The binder covers a patch of strands and loops on a C-type lysozyme inhibitor domain-containing protein from Alphaproteobacteria.

Target sequence: MFTRGLVFLSLALSTPALAATELADQATGAVYVLSDAVDGKVLLTSKADGGTDAYVLSQDTCYATHPIYGVGAWQAVDGGWRVMVQGTQILSFKGPAPLQNPACVPQ

The starting minibinder, 94 residues long: MREEIREIVDRLNEKLESGDYDSEEAQEVKAEAFEILWNNPEAMEEYKELWKEAYKLRDFEANAESLAEAIDLMHKLQLKLLAEVLEKILEENQ

This is the structural model for those sequences.
């Protein structure tokens, strides 16, 4: 709904400030956009290539599912949160995780 | 290997037929499928190409009515393409 409406609502504000949160990966500076949460899920999408570089984050399972990298995990860590795939940290962000589950932490 | 891949394909198809695209069980079978692909670089490259082409044709964000639908379509497409590529591995290794 909202992504389809951006062009239509161009007169609402000079910028389409949909309250989307932008985050920068701590290692590379790559910018990602967090969606609102829906049914315990959040979409984390690369600003550079949102069609193929995106993660669906799940609150209940701790999964971070990527179209190409497969099924990884998001985890709360000290001072931030991260995405792990096959034991490798792929992304790291400052601030609170976008979902909350005490089980979604490093083992 | 052949028996494991066949079992994974059957489970992927079960999720597609039942409409269960994003449950914990559905994600676990995807993880098993990706493990096969990570150990088969040619199949992994084919999967990547199929994903990119399918995503362009569907225009994922423009066609979804909501964020929830976009997530659902992404999960569904992933299950479908993983099953397709794994089936080709089975056919090639007869």
């Amino acid at each position: 709904m909202f992504t389809r409406g951006l062009v239509f609502l161009s007169l609402a504000l000079s910028t389409p400030a949909l309250a989307a949160t932008e985050l920068a990966d701590q290692a590379t500076g790559a910018v990602y956009v967090l969606s609102d949460a829906v049914d315990g899920k959040v979409l984390l999408t690369s600003k550079a290539d949102g069609g193929t570089d995106a993660y669906v984050l799940s609150q209940d399972t701790c999964y971070a599912t990527h179209p190409i990298y497969g099924v990884g995990a998001w985890q709360a860590v000290d001072g931030g949160w991260r995405v792990m795939v096959q034991g490798t940290q792929i992304l790291s962000f400052k601030g609170p995780a976008p979902l909350q589950n005490p089980a979604c932490v490093p083992q | 290997m052949r028996e494991e891949i066949r079992e994974i394909v059957d489970r992927l198809n079960e999720k597609l037929e039942s409409g269960d695209y994003d449950s914990e069980e559905a994600q676990e079978v995807k993880a098993e499928a990706f493990e096969i692909l990570w150990n088969n670089p040619e199949a992994m490259e084919e999967y990547k190409e199929l994903w990119k082409e399918a995503y362009k044709l569907r225009d994922f964000e423009a066609n979804a009515e909501s964020l929830a639908e976009a997530i659902d379509l992404m999960h569904k497409l992933q299950l479908k393409l993983l099953a397709e590529v794994l089936e080709k591995i089975l056919e090639e290794n007869q």

The target's strands present K41, L43, V56, Y63, T65 and V71, and a neighboring loop carries H66, P67 and I68. Binder helix 2 lies over target Y63 and V71, helix 3 meets that loop, and helix 4 crosses the strands to reach it. All structures and effects here come from comparing computed models, and none is measured. Each mutant is judged against the working design, the best so far, and its changes are kept only if it improves on it.

## Mutant 1: W51->I, I71->E

Checked in silico, W51->I with I71->E looks like a large downgrade. On helix 3, W51 rests against target P67 and I68, while isoleucine reaches only I68. On helix 4, E71 still meets target K41 and V56, but a charge beside valine may be costly.

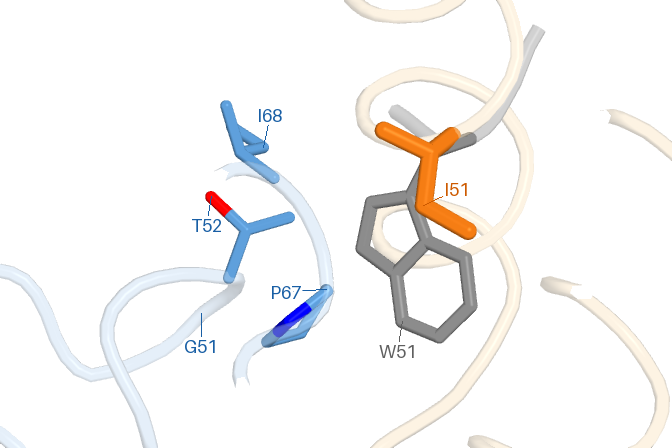
W51->I near target G51, T52, P67 and I68, with the old side chain gray, the new one orange and target residues blue. Only one of the repeated predictions is pictured each time, with dashes for its possible hydrogen bonds; the text counts only contacts that most of the models share.

## Mutant 2: Y55->F, Q78->R

The Y55->F, Q78->R mutant falls far short of the working design in predicted binding. Y55 on helix 3 touches target G51, and Q78 on helix 4 hydrogen-bonds to the backbone of target H66 and P67. The mutant cannot be placed reliably, so there are no new contacts to explain the loss.

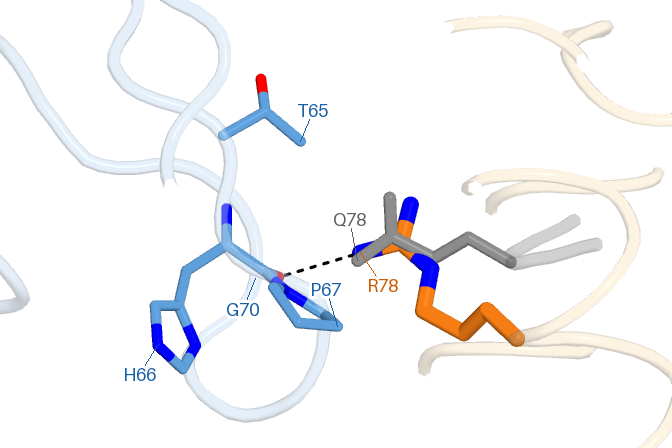
Q78->R near target T65, H66 and P67.

## Mutant 3: W38->E, W51->F

With W38->E and W51->F, predicted binding goes down sharply. Position 38 on helix 2 trades packing against target V85 and Q86 for a hydrogen bond to Q86. F51 touches target T52 and P67 but misses I68, and the binder shifts. Either tryptophan may have helped seat it.

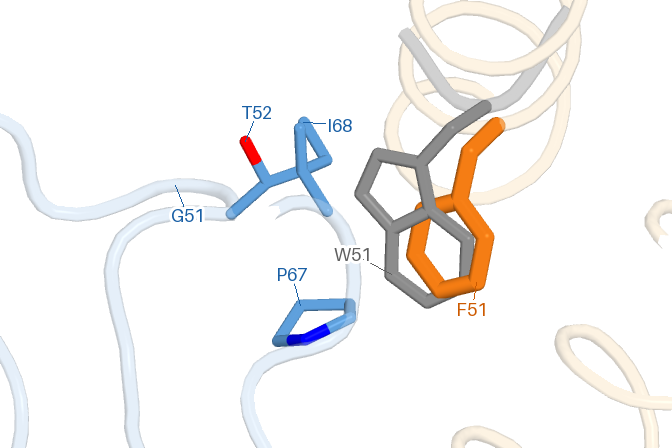
W51->F near target T52, P67 and I68.

## Mutant 4: W51->M, Q78->Y

Modelled binding, given W51->M and Q78->Y, drops steeply. M51 keeps target P67 but loses I68, while Y78 lies against target T65 and P67 without glutamine's hydrogen bonds. None of these replacements for W51 spans both loop residues, which suggests that its broad ring matters.

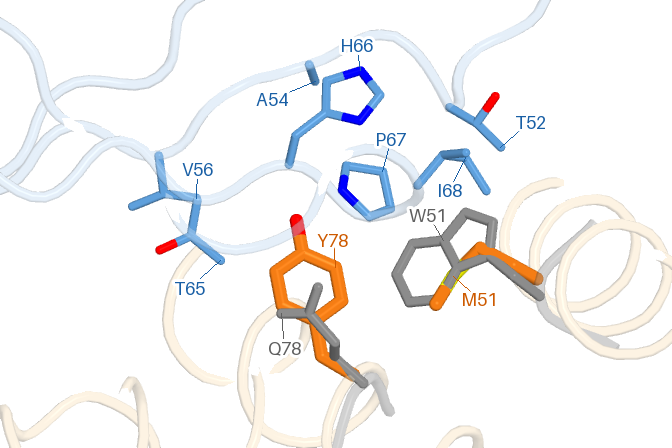
Q78->Y and W51->M near target T65, P67 and I68.

## Mutant 5: K48->Y, I71->S

Once K48->Y and I71->S are made, the binder is predicted to hold far more loosely. K48 on helix 3 normally leans on target I68, and I71 on target K41 and V56. Serine offers little nonpolar surface, but without a trustworthy model of the complex that explanation is tentative.

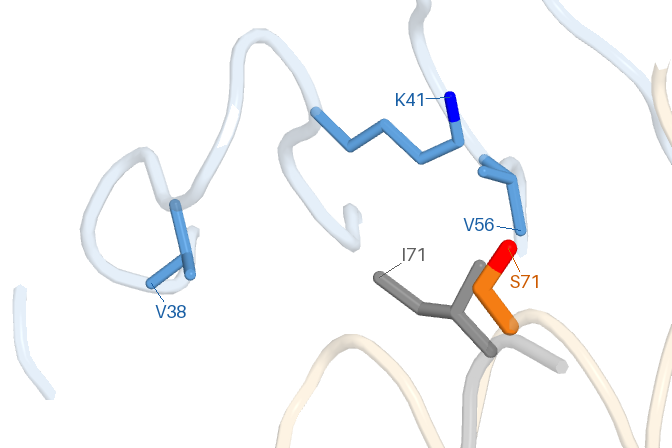
I71->S near target V38, K41 and V56.

## Mutant 6: E24->P, I71->A

For E24->P with I71->A, expected binding is lower. On helix 2, P24 keeps target T61 but loses Y63, and A71 keeps target V56 but loses K41. Alanine is probably too short, and proline may also disturb its helix.

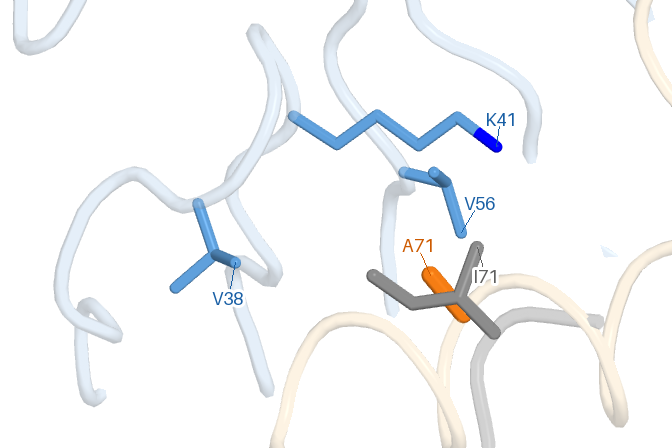
I71->A near target V38, K41 and V56.

## Mutant 7: E24->R, L67->V

In silico, E24->R with L67->V looks like an upgrade. R24 stays on target T61 and leaves Y63, which gains a hydrogen bond from binder E28. On helix 4, V67 retains target S35 and V38 but gives up L43. Arginine may suit the vicinity of acidic target D60 better than glutamate, though neither change is tested alone. Both enter the working design.

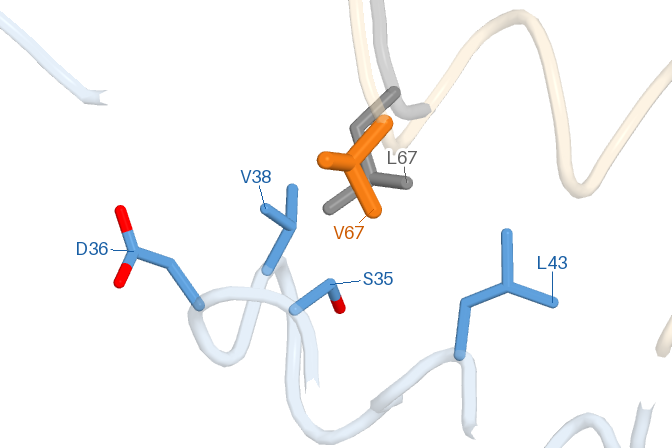
L67->V near target S35, V38 and L43.

## Mutant 8: R24->T, F34->L

The R24->T, F34->L mutant greatly underperforms the working design in predicted binding. T24 leaves target T61 and only grazes Y63. On helix 2, F34 sits against target G70, whereas leucine hardly reaches that loop. Hydrogen bonds to target Y63 and T65 also vanish, suggesting a loosened helix.

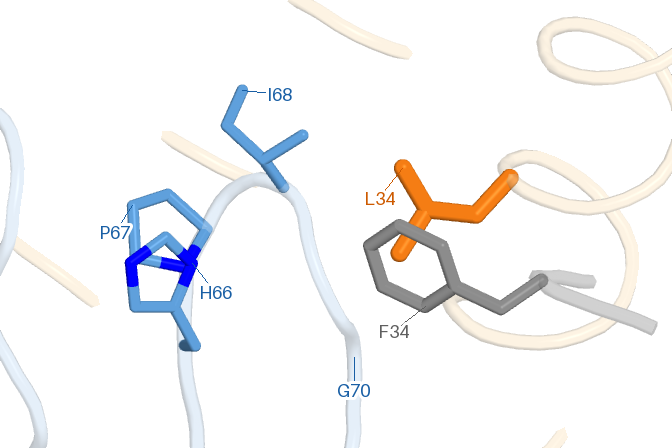
F34->L near target P67, I68 and G70.

## Mutant 9: D22->F, M74->F

With D22->F and M74->F, computed binding stays about where it is. Binder loop position 22 touches target K41 either way. On helix 4, M74 touches target P67, and phenylalanine adds V56, T65 and H66. Binder W51 loses target I68, however, perhaps offsetting that gain. Neither change is kept.

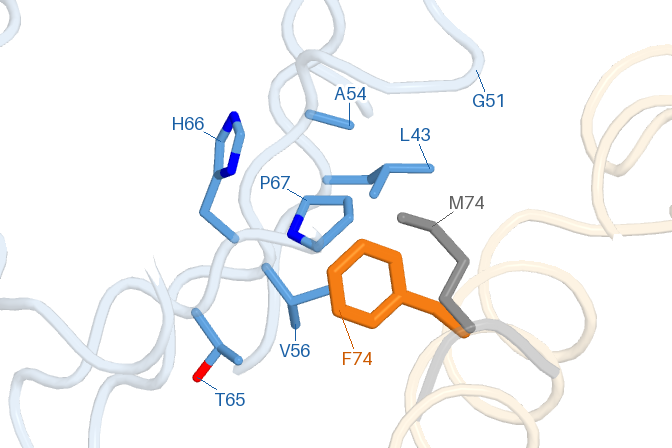
M74->F near target V56, T65, H66 and P67.

## Mutant 10: K30->E, Y47->W

Predicted binding, given K30->E and Y47->W, drops a long way. Position 30 on helix 2 only skims the target in either form. On helix 3, Y47 nestles against target P67 and I68 and hydrogen-bonds to the P67 backbone. Tryptophan bonds to the I68 backbone instead and loses the packing, making it the likelier cause.

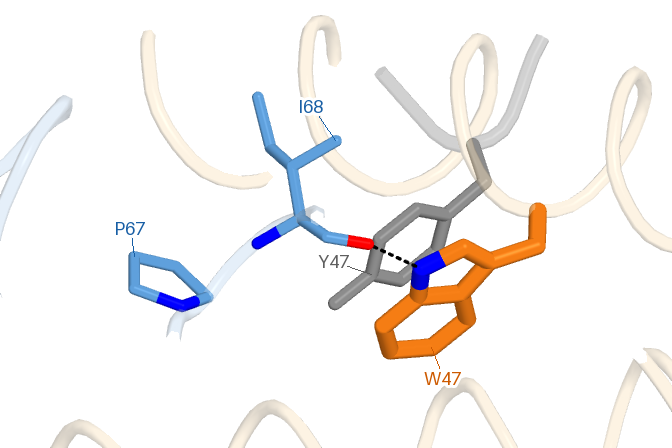
Y47->W near target P67 and I68.

## Mutant 11: F34->G, Q78->N

Once it carries F34->G and Q78->N, the binder is expected to bind much more weakly. Glycine removes the ring lying on target G70 and can destabilize a helix, while asparagine may be too short for glutamine's bonds to target H66 and P67. No dependable arrangement emerges to check either idea.

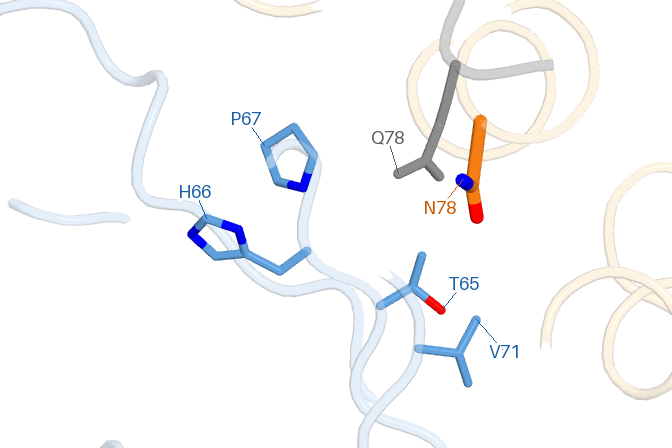
Q78->N near target T65, H66 and P67.

## Mutant 12: I71->W, M74->W

For I71->W with M74->W, modelled binding is much lower. W71 keeps target K41 but exchanges L43 and V56 for V38 and V42, while W74 adds target V56 to its P67 contact. Two bulky rings one helical turn apart may crowd this surface.

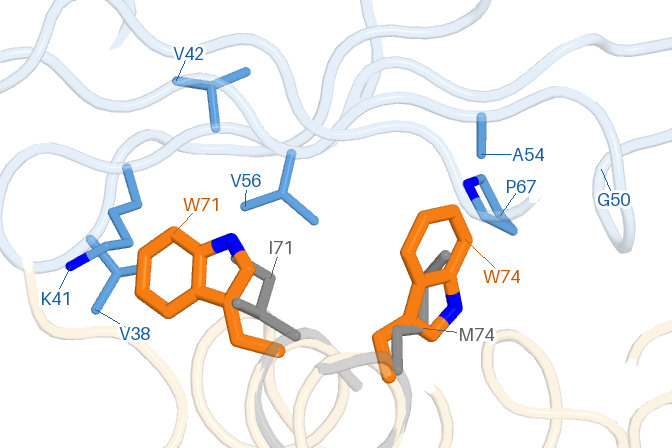
I71->W and M74->W near target K41, V56 and P67.

## Mutant 13: R24->H, Q27->M

Checked computationally, R24->H with Q27->M looks like a downgrade. H24 leaves target T61 to hydrogen-bond with Y63, which loses its bond to binder E28. On helix 2, M27 keeps target Y63 but loses V71 and glutamine's hydrogen bond to T65, a plausible cost of removing the amide.

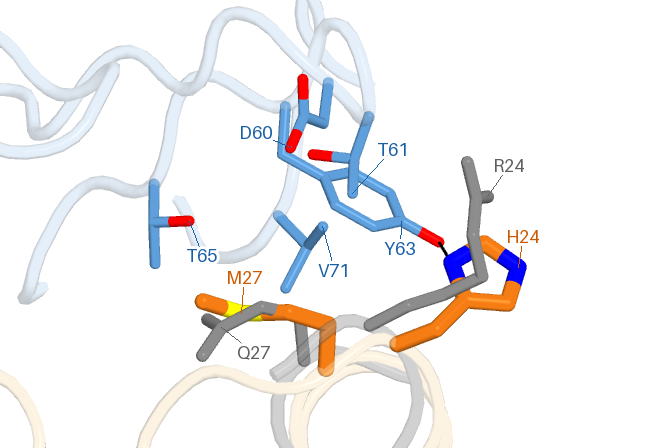
Q27->M and R24->H near target T61, Y63, T65 and V71.

## Mutant 14: A70->Y, I71->W

The A70->Y, I71->W mutant roughly parallels the working design in predicted binding. On helix 4, A70 scarcely reaches target L43, but tyrosine meets L43, G51, A54 and V56 and bonds to the G51 backbone. W71 this time retains target V56 alongside K41, adding L57 and S58. Losses elsewhere, including binder E28's hydrogen bond, may cancel these gains. The working design stands.

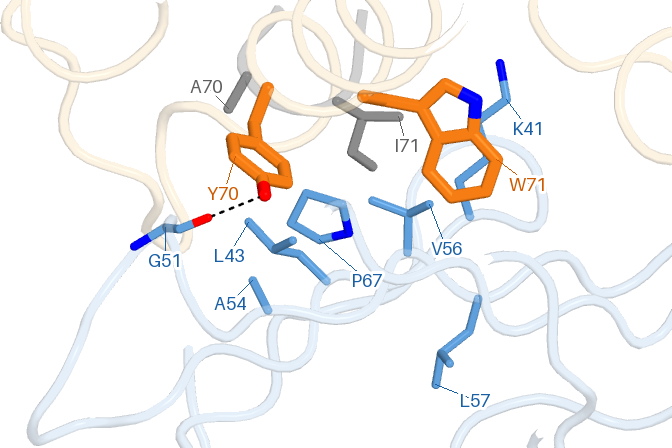
I71->W and A70->Y near target K41, L43, G51 and V56.

## Mutant 15: E28->Q, K48->W

With E28->Q and K48->W, expected binding goes down. On helix 2, Q28 loses the hydrogen bond to target Y63, perhaps because an amide is a weaker acceptor than a carboxylate. W48 touches target I68 just as lysine does, finding no new partner for its bulk.

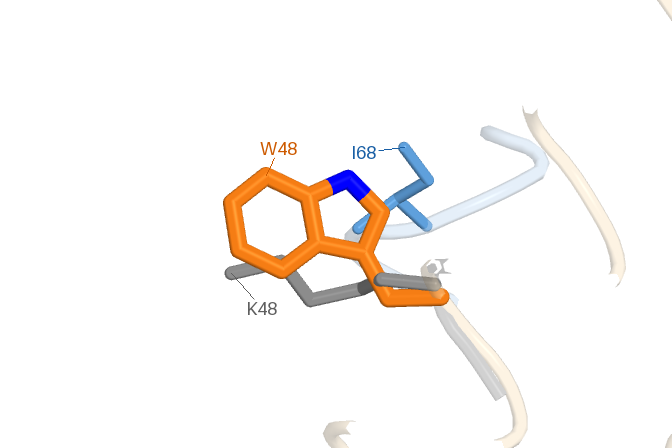
K48->W near target I68.

## Mutant 16: W38->R, Q78->M

Predicted binding, given W38->R and Q78->M, rises. R38 stays against target Q86 and adds a hydrogen bond to it. M78 gives up glutamine's backbone bonds to lie along target T65, H66 and P67, and binder Q27 and M74 also gain packing against T65. Flexible, nonpolar methionine may fit this spot well, though the credit cannot be divided. Both changes join the working design.

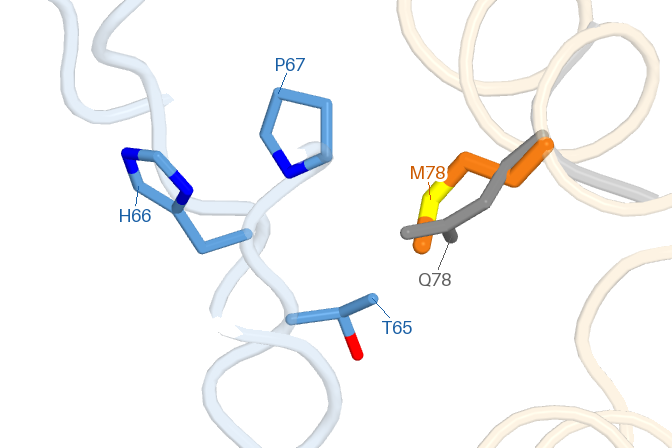
Q78->M near target T65, H66 and P67.

## Mutant 17: R24->Q, I71->F

Once R24->Q and I71->F are introduced, the binder is predicted to bind more loosely. Q24 moves from target T61 to Y63, while F71 keeps isoleucine's partners, target K41 and V56. Binder D22 loses target K41 and binder R38 its bond to target Q86, so the cost may be spread across the interface.

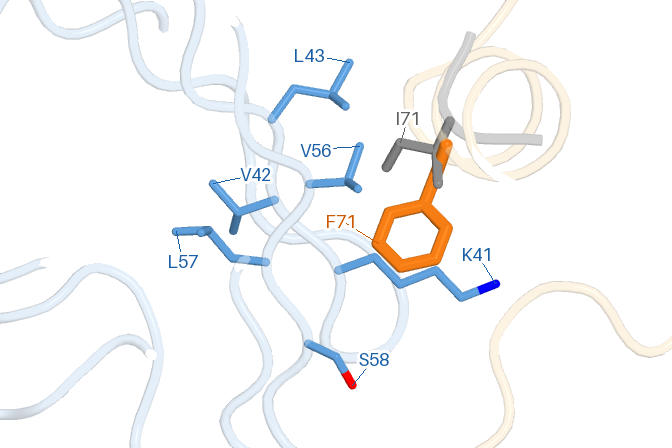
I71->F near target K41, L43 and V56.

## What the target wants

The best design carries E24->R, L67->V, W38->R and Q78->M, from mutants 7 and 16, and is predicted to bind far better than the start, with a confidently modelled interface.

Final sequence: MREEIREIVDRLNEKLESGDYDSREAQEVKAEAFEILRNNPEAMEEYKELWKEAYKLRDFEANAESVAEAIDLMHKLMLKLLAEVLEKILEENQ

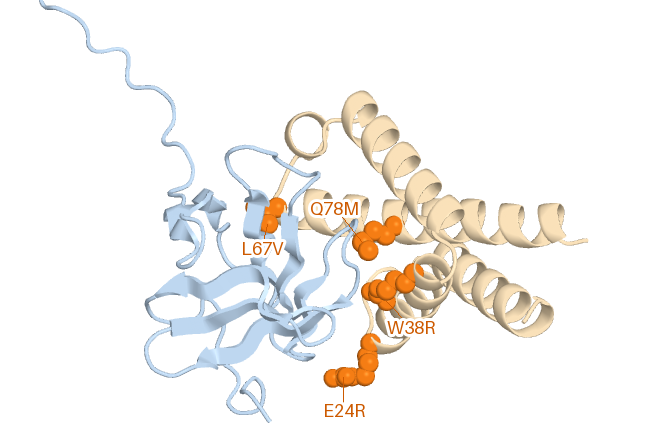
The final complex, with the target pale blue, the binder pale orange and side chains that differ from the start as orange spheres.

Because every change comes paired, preferences at single positions are inferences. The predictions favor enclosing the target's P67 and I68 with binder Y47 and W51, supported by M44 and K48. Along helix 4 they favor medium-sized nonpolar side chains: V67 on target S35 and V38, I71 on target K41 and V56, and M74 and M78 around target T65. Elsewhere they favor polar partners: D22 in a salt bridge with target K41, R24 beside target T61, Q27 bonded to target T65 and R38 to target Q86.

The predictions argue against shrinking binder F34 or W51, enlarging Y47, or making position 71 small or polar. Extra aromatic bulk at binder positions 70, 71 and 74 at best breaks even, even where it touches more of the target.